# Helix Contacts of a Minibinder on 7,8-Dihydroneopterin Aldolase

The target was 7,8-dihydroneopterin aldolase from *Balneicella halophila*, an enzyme of folate biosynthesis; the sequence used may be one domain of it. Structures and changes in binding alike were predicted by computation, not measured.

Target sequence: MKKGIIRIEDMKFYAYHGCFDKEKVVGTPFAVSVRMEYDASKAMESDDIDDALNYQKAYELIAEEMQETSNLLEHVAQRILNCLYDNFSELCFARVQVKKIAPPMGGEMSNVSLTLER

The binder was a minibinder of 72 residues, numbered, like the target, along its own chain.

Starting design: DEEFAKLAEKRFLMQLEYLQEYAEFVEESPTEKREEFFKNQLENAKKNYKKYKNLFSEDVKKYYKKVIKEVQ

In silico complex, binder last:
Amino acid sequence: MKKGIIRIEDMKFYAYHGCFDKEKVVGTPFAVSVRMEYDASKAMESDDIDDALNYQKAYELIAEEMQETSNLLEHVAQRILNCLYDNFSELCFARVQVKKIAPPMGGEMSNVSLTLER
Amino acid sequence: DEEFAKLAEKRFLMQLEYLQEYAEFVEESPTEKREEFFKNQLENAKKNYKKYKNLFSEDVKKYYKKVIKEVQ
């Protein structure tokens, strides 16, 4: 196996994840980052986009998950991991970071993030 | 309450900025999925405006109308 690594950094979303009524009502800016390790052997030889991990498709899948509201960052991150593995059979490892921008918990922090790996 | 009004207005401006950025992305690289996602984001912004516009300054209301006209 020849390992490929794709990183998509700070995919921007405006979403409604959260436990508190204020967050769920007005929404919050989010940034999602992923690291995907996959078997790149076929794409390396074929030069065929259909043999590579399609990061534009990954973005679209994550965008769909971000439109469905979760209460916890853990839950939305798990949904994203599940979605990536369900759609990319070549995936060997994934790291998902969900970052909530300017959380309403104090204003002394720029963001809160949760990272899950599988 | 006054704290909620400040939060709602601040977040709405962030939402409008997001909408403008995504509209530019779709204009430059259109697909059916990106256009559908954009329509959903546009509707979310319109719903928030209708629900909370009484909390917004006149400058923010004017800006909203400009942004909506530009992205449609």
């Amino acid at each position: 196996m020849k390992k490929g690594i794709i990183r998509i950094e700070d995919m921007k979303f405006y979403a409604y994840h959260g436990c508190f009524d204020k967050e769920k009502v007005v929404g919050t800016p989010f940034a999602v980052s992923v690291r995907m390790e996959y078997d790149a052997s076929k794409a390396m030889e074929s030069d065929d986009i259909d043999d590579a991990l399609n990061y534009q498709k990954a973005y679209e899948l994550i965008a769909e998950e971000m439109q469905e509201t979760s209460n916890l960052l853990e839950h939305v991150a798990q949904r994203i991991l599940n979605c990536l593995y369900d759609n990319f059979s070549e995936l060997c490892f994934a790291r998902v970071q969900v970052k909530k921008i300017a959380p309403p918990m104090g204003g002394e922090m720029s963001n809160v993030s949760l990272t899950l790996e599988r | 309450d006054e704290e909620f009004a400040k939060l709602a207005e601040k977040r709405f401006l962030m939402q409008l900025e997001y909408l403008q950025e995504y509209a530019e992305f779709v204009e430059e690289s259109p697909t059916e999925k990106r256009e559908e996602f954009f329509k959903n984001q546009l509707e979310n912004a319109k719903k928030n405006y209708k629900k909370y516009k009484n909390l917004f300054s006149e400058d923010v209301k004017k800006y909203y109308k400009k942004v909506i006209k530009e992205v449609q």

The site combined three surfaces of the target: a helical patch around Lys22 and Val26, a strand running through Lys12, Phe13 and Tyr14, and a second helix presenting Gln56, Tyr59, Glu60, Ala63 and Gln67. In the starting model, the binder's helix 1 lay along the first two, and its helix 2 reached the third. Each candidate below carried several edits to the working design, so an outcome belongs to the set of edits rather than to any one of them.

## Helix 1 along the Lys12 strand

The first candidate combined Tyr18 to Phe with Arg34 to Leu. Tyr18, on helix 1, lay against the target's Lys12, Phe13 and Tyr14 and hydrogen-bonded to the backbone of Lys12; Arg34, on helix 2, only grazed Gln56 and Glu60. The binder bearing both edits was predicted to outperform the starting design, and it became the working design. Phe18 kept its three neighbors but lost the hydrogen bond, while Leu34 settled against Tyr59 and Glu60. The gain plausibly reflected the new nonpolar contact with Tyr59.

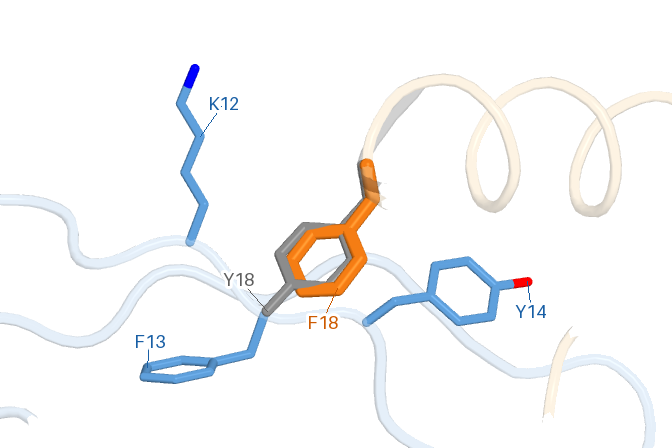
Close-up of Tyr18 to Phe beside the target's Lys12, Phe13 and Tyr14, with the old side chain gray, the new one orange and the target's residues blue. Dashes in these pictures mark polar contacts in a single prediction; the text follows the consensus of the predictions, so the two can differ.

The next candidate made three edits on helix 1: Ala8 to Val, Phe18 to Asn and Tyr22 to Gln. Ala8 lightly met Val26, Phe18 covered Lys12, Phe13 and Tyr14, and Tyr22 rested on Tyr59. With these edits made, the binder was predicted to bind the target far worse, and the working design stood. Asn18 kept only Phe13 and Tyr14, and Gln22 left Tyr59 for slight contact with the strand. Replacing two aromatic rings with polar side chains probably weakened the nonpolar packing.

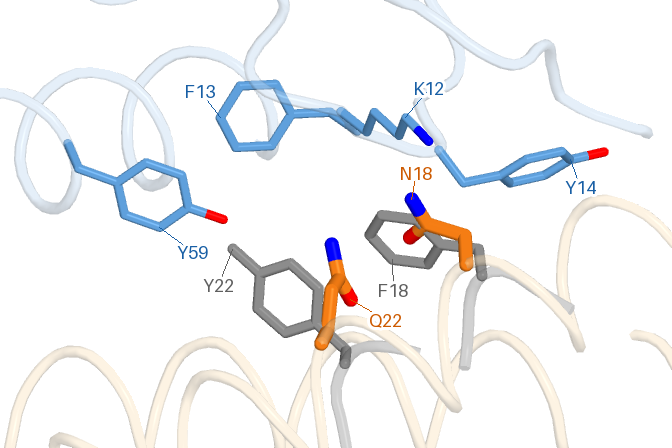
Close-up of Phe18 to Asn and Tyr22 to Gln, with the target's Lys12, Phe13, Tyr14 and Tyr59.

## Around Glu60 and Gly27

Glu21 to Ser and Thr31 to Ala were then tried together. Glu21 sat near the target's Lys12 with little contact, and Thr31, in the loop between the helices, hydrogen-bonded to Glu60. Once this variant was considered, binding was expected to decrease relative to the working design, which was kept. Ser21 had no lasting contact and Ala31 only brushed Glu60. The likely cost was the loss of a negative charge near a lysine and of a hydrogen bond.

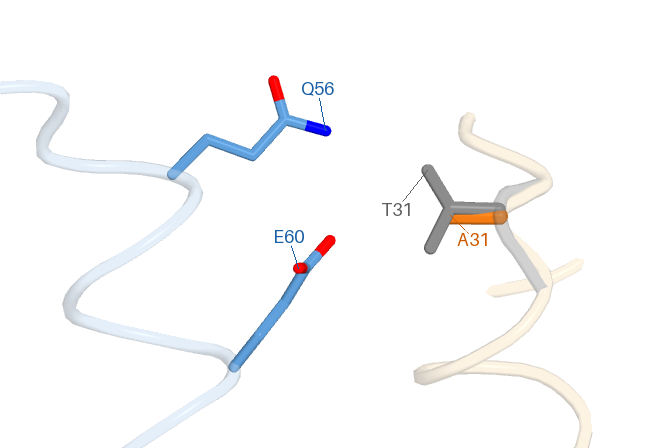
Close-up of Thr31 to Ala, with the target's Gln56 and Glu60.

The following candidate paired Arg11 to Asn with Phe18 to Tyr, restoring the original residue at position 18. Arg11 was heavily engaged: it touched Val26, Thr28 and Pro29, its side chain hydrogen-bonded to Thr28 and to the backbones of Gly27 and Ala102, and its own backbone bonded to Tyr14. The binder bearing the pair was predicted to outperform the working design and replaced it. Asn11 kept the bond to the Gly27 backbone and lay against Tyr14; Tyr18 added Pro29 to its neighbors. Since Asn11 made fewer contacts than Arg11, its own contacts do not explain the gain, though Leu7, Glu21 and Tyr22 each gained contact with a target lysine.

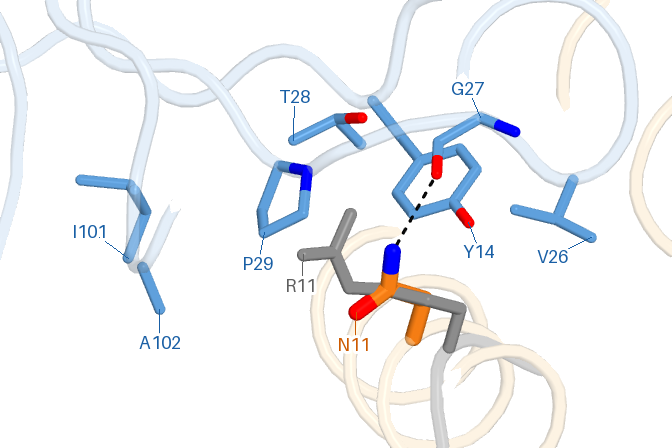
Close-up of Arg11 to Asn, with the target's Tyr14, Val26, Gly27, Thr28, Pro29, Ile101 and Ala102.

## Helix 2 beside Tyr59 and Glu60

Ala8 to Ser, Phe25 to Met and Leu34 to Gln formed the next set. Ala8 had slight contact with Val26, Phe25 lay on Tyr59, and Leu34 on Tyr59 and Glu60. If these edits were made, the binder was predicted to bind the target far worse, so none was adopted. Ser8 was little changed, Met25 held Tyr59 only loosely, and Gln34 lost lasting contact. Tyr59 had thus lost much of its nonpolar cover, a likely part of the cause.

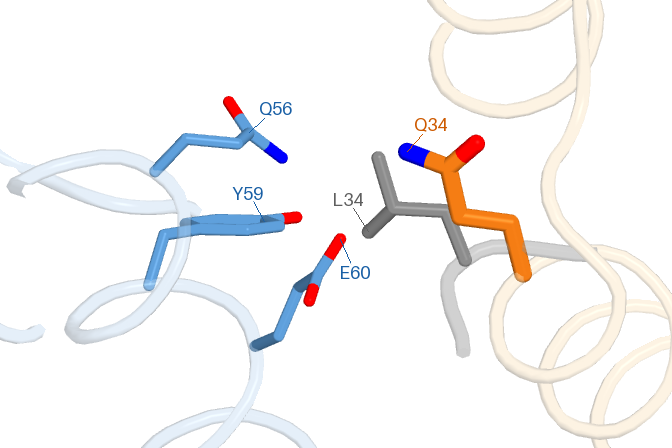
Close-up of Leu34 to Gln, with the target's Gln56, Tyr59 and Glu60.

Position 34 changed again in a candidate with Leu34 to Phe, Gln41 to Met and Lys51 to Glu, all on helix 2. Leu34 still covered Tyr59 and Glu60; Gln41 skimmed Tyr14 and Gln67, and Lys51 skimmed Val25. Once this variant was considered, binding was expected to decrease greatly relative to the working design, which remained in place. Phe34 actually gained Gln56, while Met41 and Glu51 had no stable contact. Elsewhere, hydrogen bonds from Gln15 to Tyr16 and from Tyr22 to the Lys12 backbone disappeared. The bulkier ring may have disturbed the fit, but the contacts do not settle it.

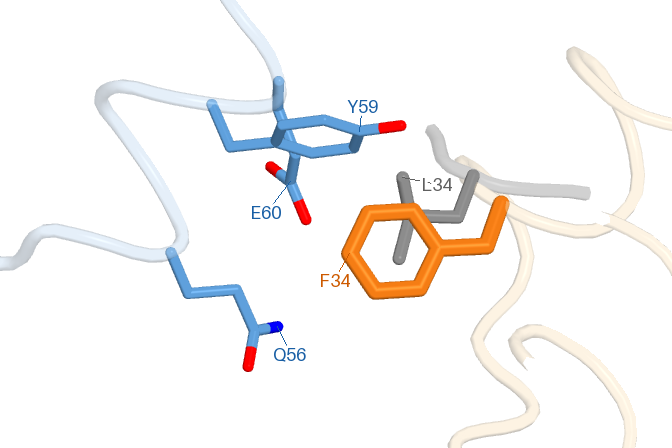
Close-up of Leu34 to Phe, with the target's Gln56, Tyr59 and Glu60.

## The first turns of helix 1 near Lys22 and Val26

Lys10 to Pro, Asn11 to Gln and Ser29 to Leu came next. Lys10 was marginal, near Ala102; Asn11 lay against Tyr14 and bonded to the Gly27 backbone; Ser29, in the loop, was just within reach of Gln56. The binder bearing these edits was predicted to underperform the working design by a wide margin, and the edits were dropped. Gln11 kept the Gly27 bond and gained Val26 and Pro104, and Leu29 stayed marginal, but Pro10 touched nothing lastingly. Proline fits poorly inside a helix, which offers a likely reason.

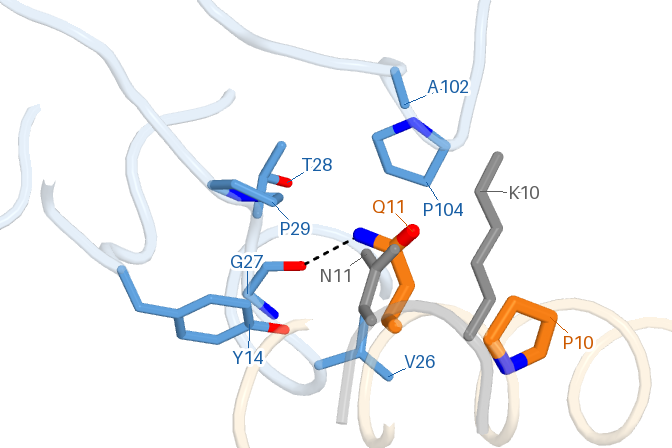
Close-up of Asn11 to Gln and Lys10 to Pro, with the target's Tyr14, Val26, Gly27, Thr28, Pro29, Ala102 and Pro104.

Phe4 to Gln and Phe25 to Ile followed. Phe4 rested on Lys22 and Val26, and Phe25 on Tyr59. With both edits made, the binder was predicted to bind the target worse, and the working design was unchanged. Ile25 held on to Tyr59, whereas Gln4 exchanged its packing for a hydrogen bond to Lys22. That polar bond probably did not repay the lost nonpolar contact with Val26.

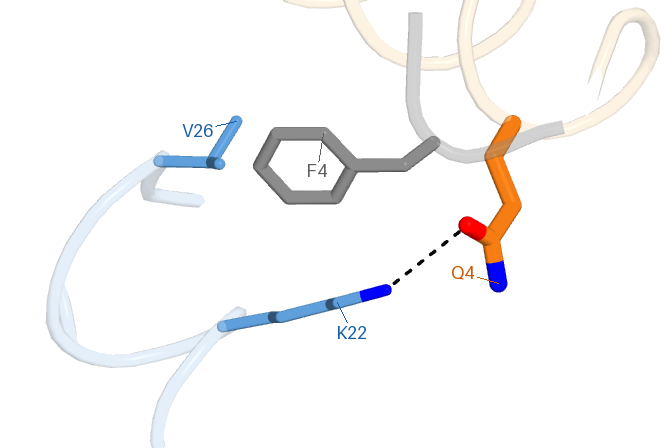
Close-up of Phe4 to Gln, with the target's Lys22 and Val26.

Another candidate carried Leu7 to Ile and Gln15 to Lys. Leu7 touched Lys22, Val26 and Pro104; Gln15 lay against Tyr14 and hydrogen-bonded to Tyr16. Once this variant was considered, binding was expected to fall far below that of the working design, which was retained. Lys15 preserved both of its predecessor's contacts, but Ile7 reached only Val26. The reduced coverage at position 7 is a plausible cause, alongside lost contacts from Tyr18 and Glu21.

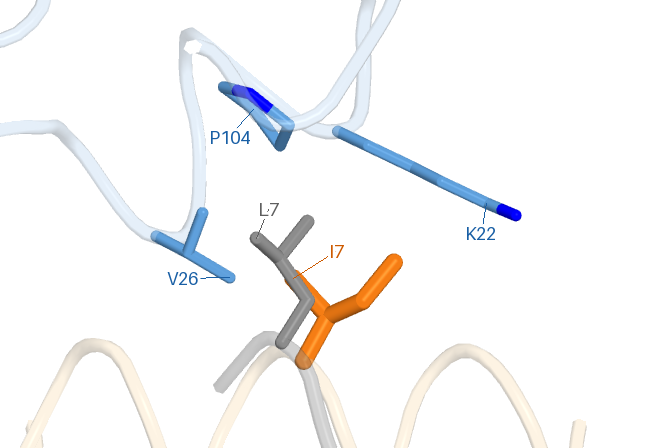
Close-up of Leu7 to Ile, with the target's Lys22, Val26 and Pro104.

## Tyr22, Tyr18 and their neighbors

Phe4 to Leu, Tyr22 to Phe and Lys51 to Glu were combined next. Phe4 covered Lys22 and Val26; Tyr22 lay on Lys12 and hydrogen-bonded to the backbones of Lys12 and Tyr14; Lys51 was peripheral, near Val25. The binder bearing all three was predicted to underperform the working design badly, and was set aside. Leu4 kept Lys22 but not Val26, Phe22 lost its hydrogen bonds and moved to slight contact with Tyr59, and Glu51 found no partner. The smaller side chain at position 4 may have left Val26 less well covered.

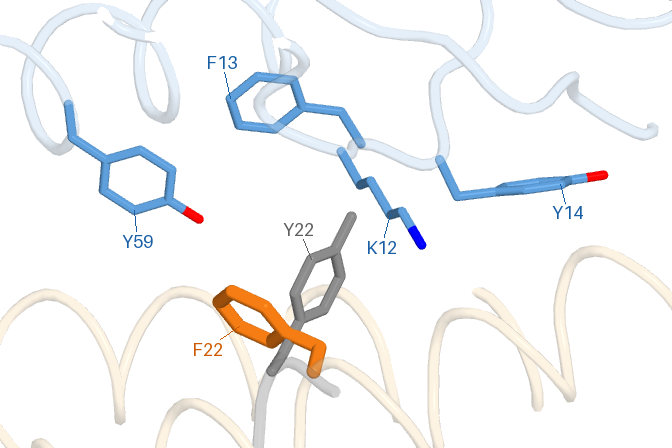
Close-up of Tyr22 to Phe, with the target's Lys12, Phe13, Tyr14 and Tyr59.

The next set was Leu7 to Met, Tyr18 to Phe and Lys51 to Leu. Leu7 met Lys22, Val26 and Pro104, Tyr18 covered Lys12, Phe13, Tyr14 and Pro29, and Lys51 was marginal at Val25. If these edits were made, the binder was predicted to bind the target far worse; the working design stayed as it was. Met7 lost Pro104, Phe18 lost Pro29, and Leu51 made no lasting contact. Phe18 had featured in an earlier improvement, so these contacts do not fully explain so large a drop.

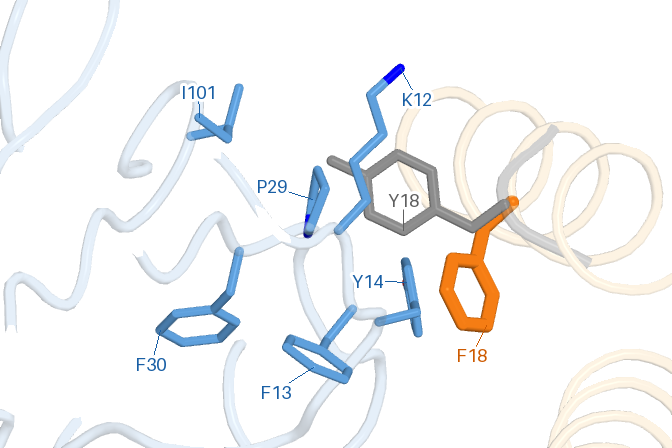
Close-up of Tyr18 to Phe, with the target's Lys12, Phe13, Tyr14, Pro29, Phe30 and Ile101.

Leu7 to Met reappeared with Tyr18 to Glu and Tyr22 to Met. The three original residues had the contacts just described, with Tyr22 bonded to the strand backbone. Once this variant was considered, binding was expected to decrease relative to the working design, and nothing was carried forward. Met7 kept Lys22 and Pro104, Glu18 retained only a hydrogen bond to the Tyr14 backbone, and Met22 made slight contact with Tyr59. A charged group in place of an aromatic ring probably suited Phe13 and Pro29 poorly.

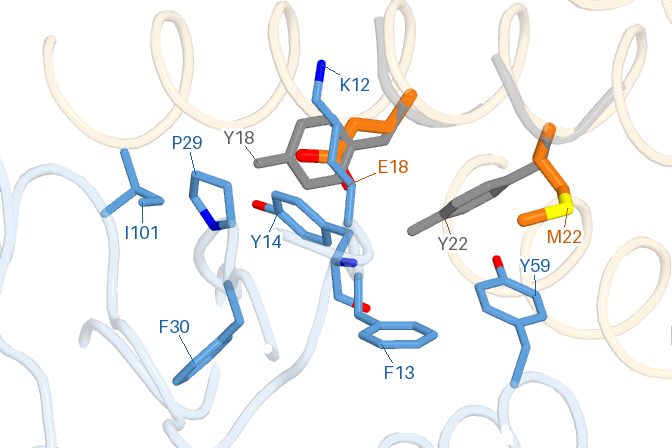
Close-up of Tyr18 to Glu and Tyr22 to Met, with the target's Lys12, Phe13, Tyr14, Pro29, Phe30, Tyr59 and Ile101.

Tyr22 to Phe was then paired with Gln41 to Asn. Tyr22 held Lys12 and the two backbone hydrogen bonds, while Gln41 had only light contact with Tyr14 and Gln67. The binder bearing both edits was predicted to perform about like the working design, which was kept. Phe22 again lost the hydrogen bonds and met Tyr59 lightly, and Asn41 stayed near Tyr14. New contacts from Asn11 to Val26 and Phe37 to Glu60 may have offset the losses.

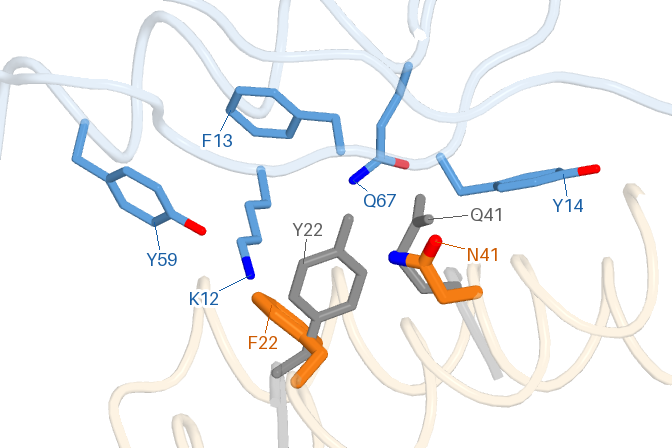
Close-up of Tyr22 to Phe and Gln41 to Asn, with the target's Lys12, Phe13, Tyr14, Tyr59 and Gln67.

## The loop and helix 2 near Glu60

Thr31 to Phe and Gln41 to Phe placed two rings at once. Thr31 hydrogen-bonded to Glu60, and Gln41 lay loosely by Tyr14 and Gln67. With these edits made, the binder was predicted to bind the target worse, and neither was kept. Phe31 moved onto Gln56 and gave up the bond to Glu60; Phe41 packed against Tyr14, from which Tyr18 withdrew. A nonpolar ring could not replace threonine's hydrogen bond, which may have contributed.

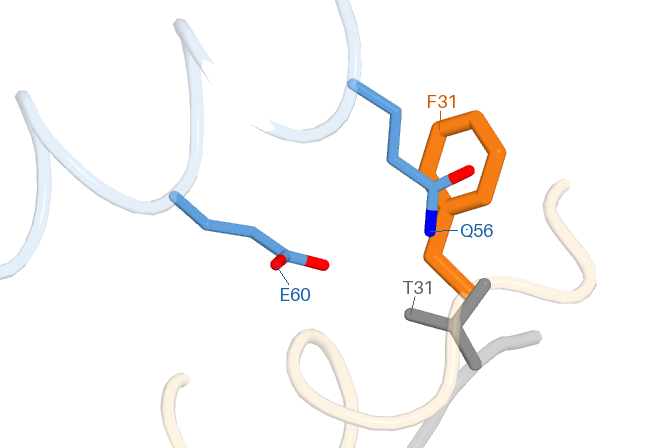
Close-up of Thr31 to Phe, the old binder laid onto the new pose, with the target's Gln56 and Glu60.

Glu21 to Asp and Leu34 to Asp were tested together. Glu21 formed a salt bridge with Lys12, and Leu34 lay on Tyr59 and Glu60. Once this variant was considered, binding was expected to decrease greatly relative to the working design, which was retained. The shorter Asp21 lost Lys12, and Asp34 put a negative charge close to the like-charged Glu60. Repulsion there, with the lost salt bridge, gives a likely reason.

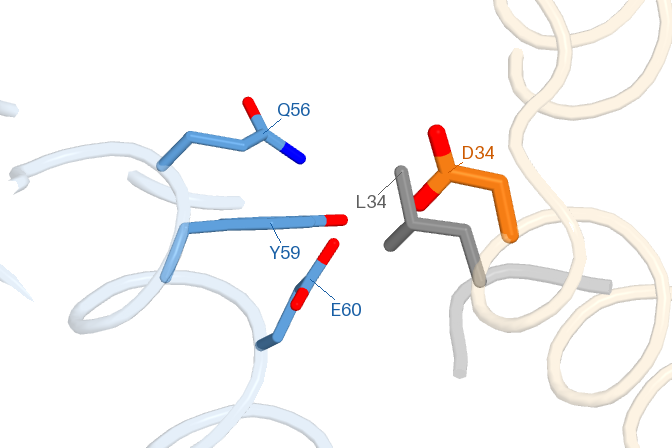
Close-up of Leu34 to Asp, with the target's Gln56, Tyr59 and Glu60.

## Position 7 and the end of helix 2

The next candidate combined Leu7 to Tyr, Asn48 to Ser and Tyr52 to Phe. Leu7 covered Lys22, Val26 and Pro104; Asn48 hydrogen-bonded to Tyr16 and the Val26 backbone; Tyr52 lay on Val25 and Val26. The binder bearing these edits was predicted to outperform the working design and took its place. Tyr7 kept all three neighbors and Phe52 both of its own, while Ser48 lost its hydrogen bonds and only skimmed Tyr16. The larger aromatic surface at position 7 may have helped, though the contacts do not isolate it.

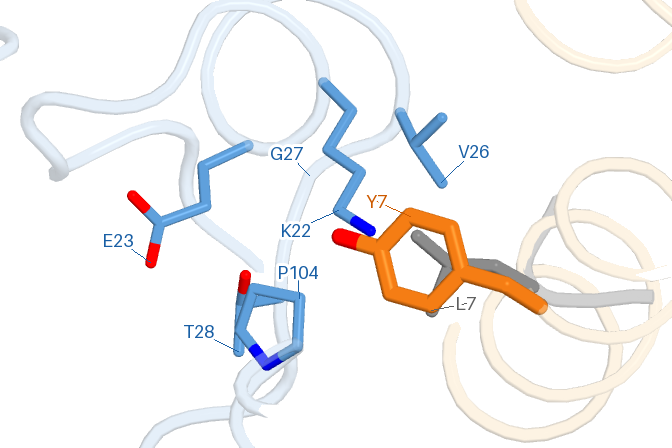
Close-up of Leu7 to Tyr, with the target's Lys22, Glu23, Val26, Gly27, Thr28 and Pro104.

## The assembled interface

This last working design was the overall best, predicted to bind far better than the starting design. It differed from the start by Leu7 to Tyr, Arg11 to Asn, Arg34 to Leu, Asn48 to Ser and Tyr52 to Phe; position 18 had returned to tyrosine.

Final design: DEEFAKYAEKNFLMQLEYLQEYAEFVEESPTEKLEEFFKNQLENAKKSYKKFKNLFSEDVKKYYKKVIKEVQ

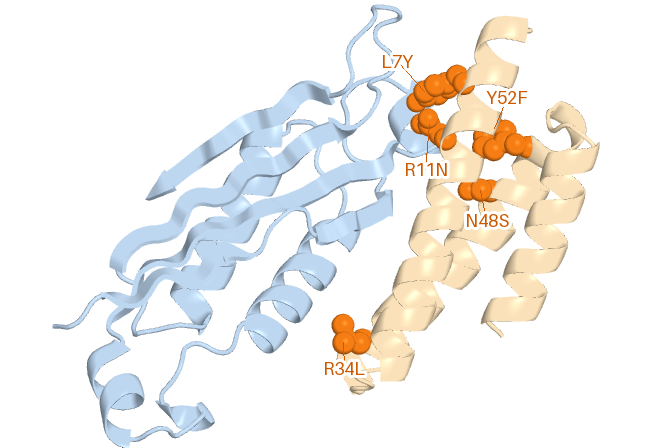
The whole final complex, with the target pale blue, the binder pale orange and the side chains that differ from the start shown as orange spheres.

## What this target wants from a binder

The predictions favored nonpolar, largely aromatic cover over Lys22, Val26 and Pro104. Phenylalanine at position 4 and tyrosine at position 7 supplied it, and Phe52 covered Val25 and Val26 from helix 2. Glutamine or leucine at position 4, and isoleucine or methionine at position 7, appeared only in weaker candidates.

Along the strand, position 18 called for an aromatic residue. Tyrosine and phenylalanine both occurred in improved designs, whereas asparagine and glutamate did not. Position 22 seemed to accept tyrosine or phenylalanine, since one pairing with phenylalanine held level. Glutamate at position 21 suited Lys12, and asparagine at position 11 sufficed to bond the Gly27 backbone.

Against the second helix, leucine at position 34 was favored beside Tyr59 and Glu60; glutamine, phenylalanine and aspartate there all accompanied large predicted losses. Phe25 added cover on Tyr59, and Thr31 a hydrogen bond to Glu60.

The features best avoided were negative charge near Glu60, proline within helix 1, and polar or charged replacements for the aromatic residues facing Val26 and Phe13. Because the edits always came in groups, these are preferences of the predictions, not proven rules for single positions.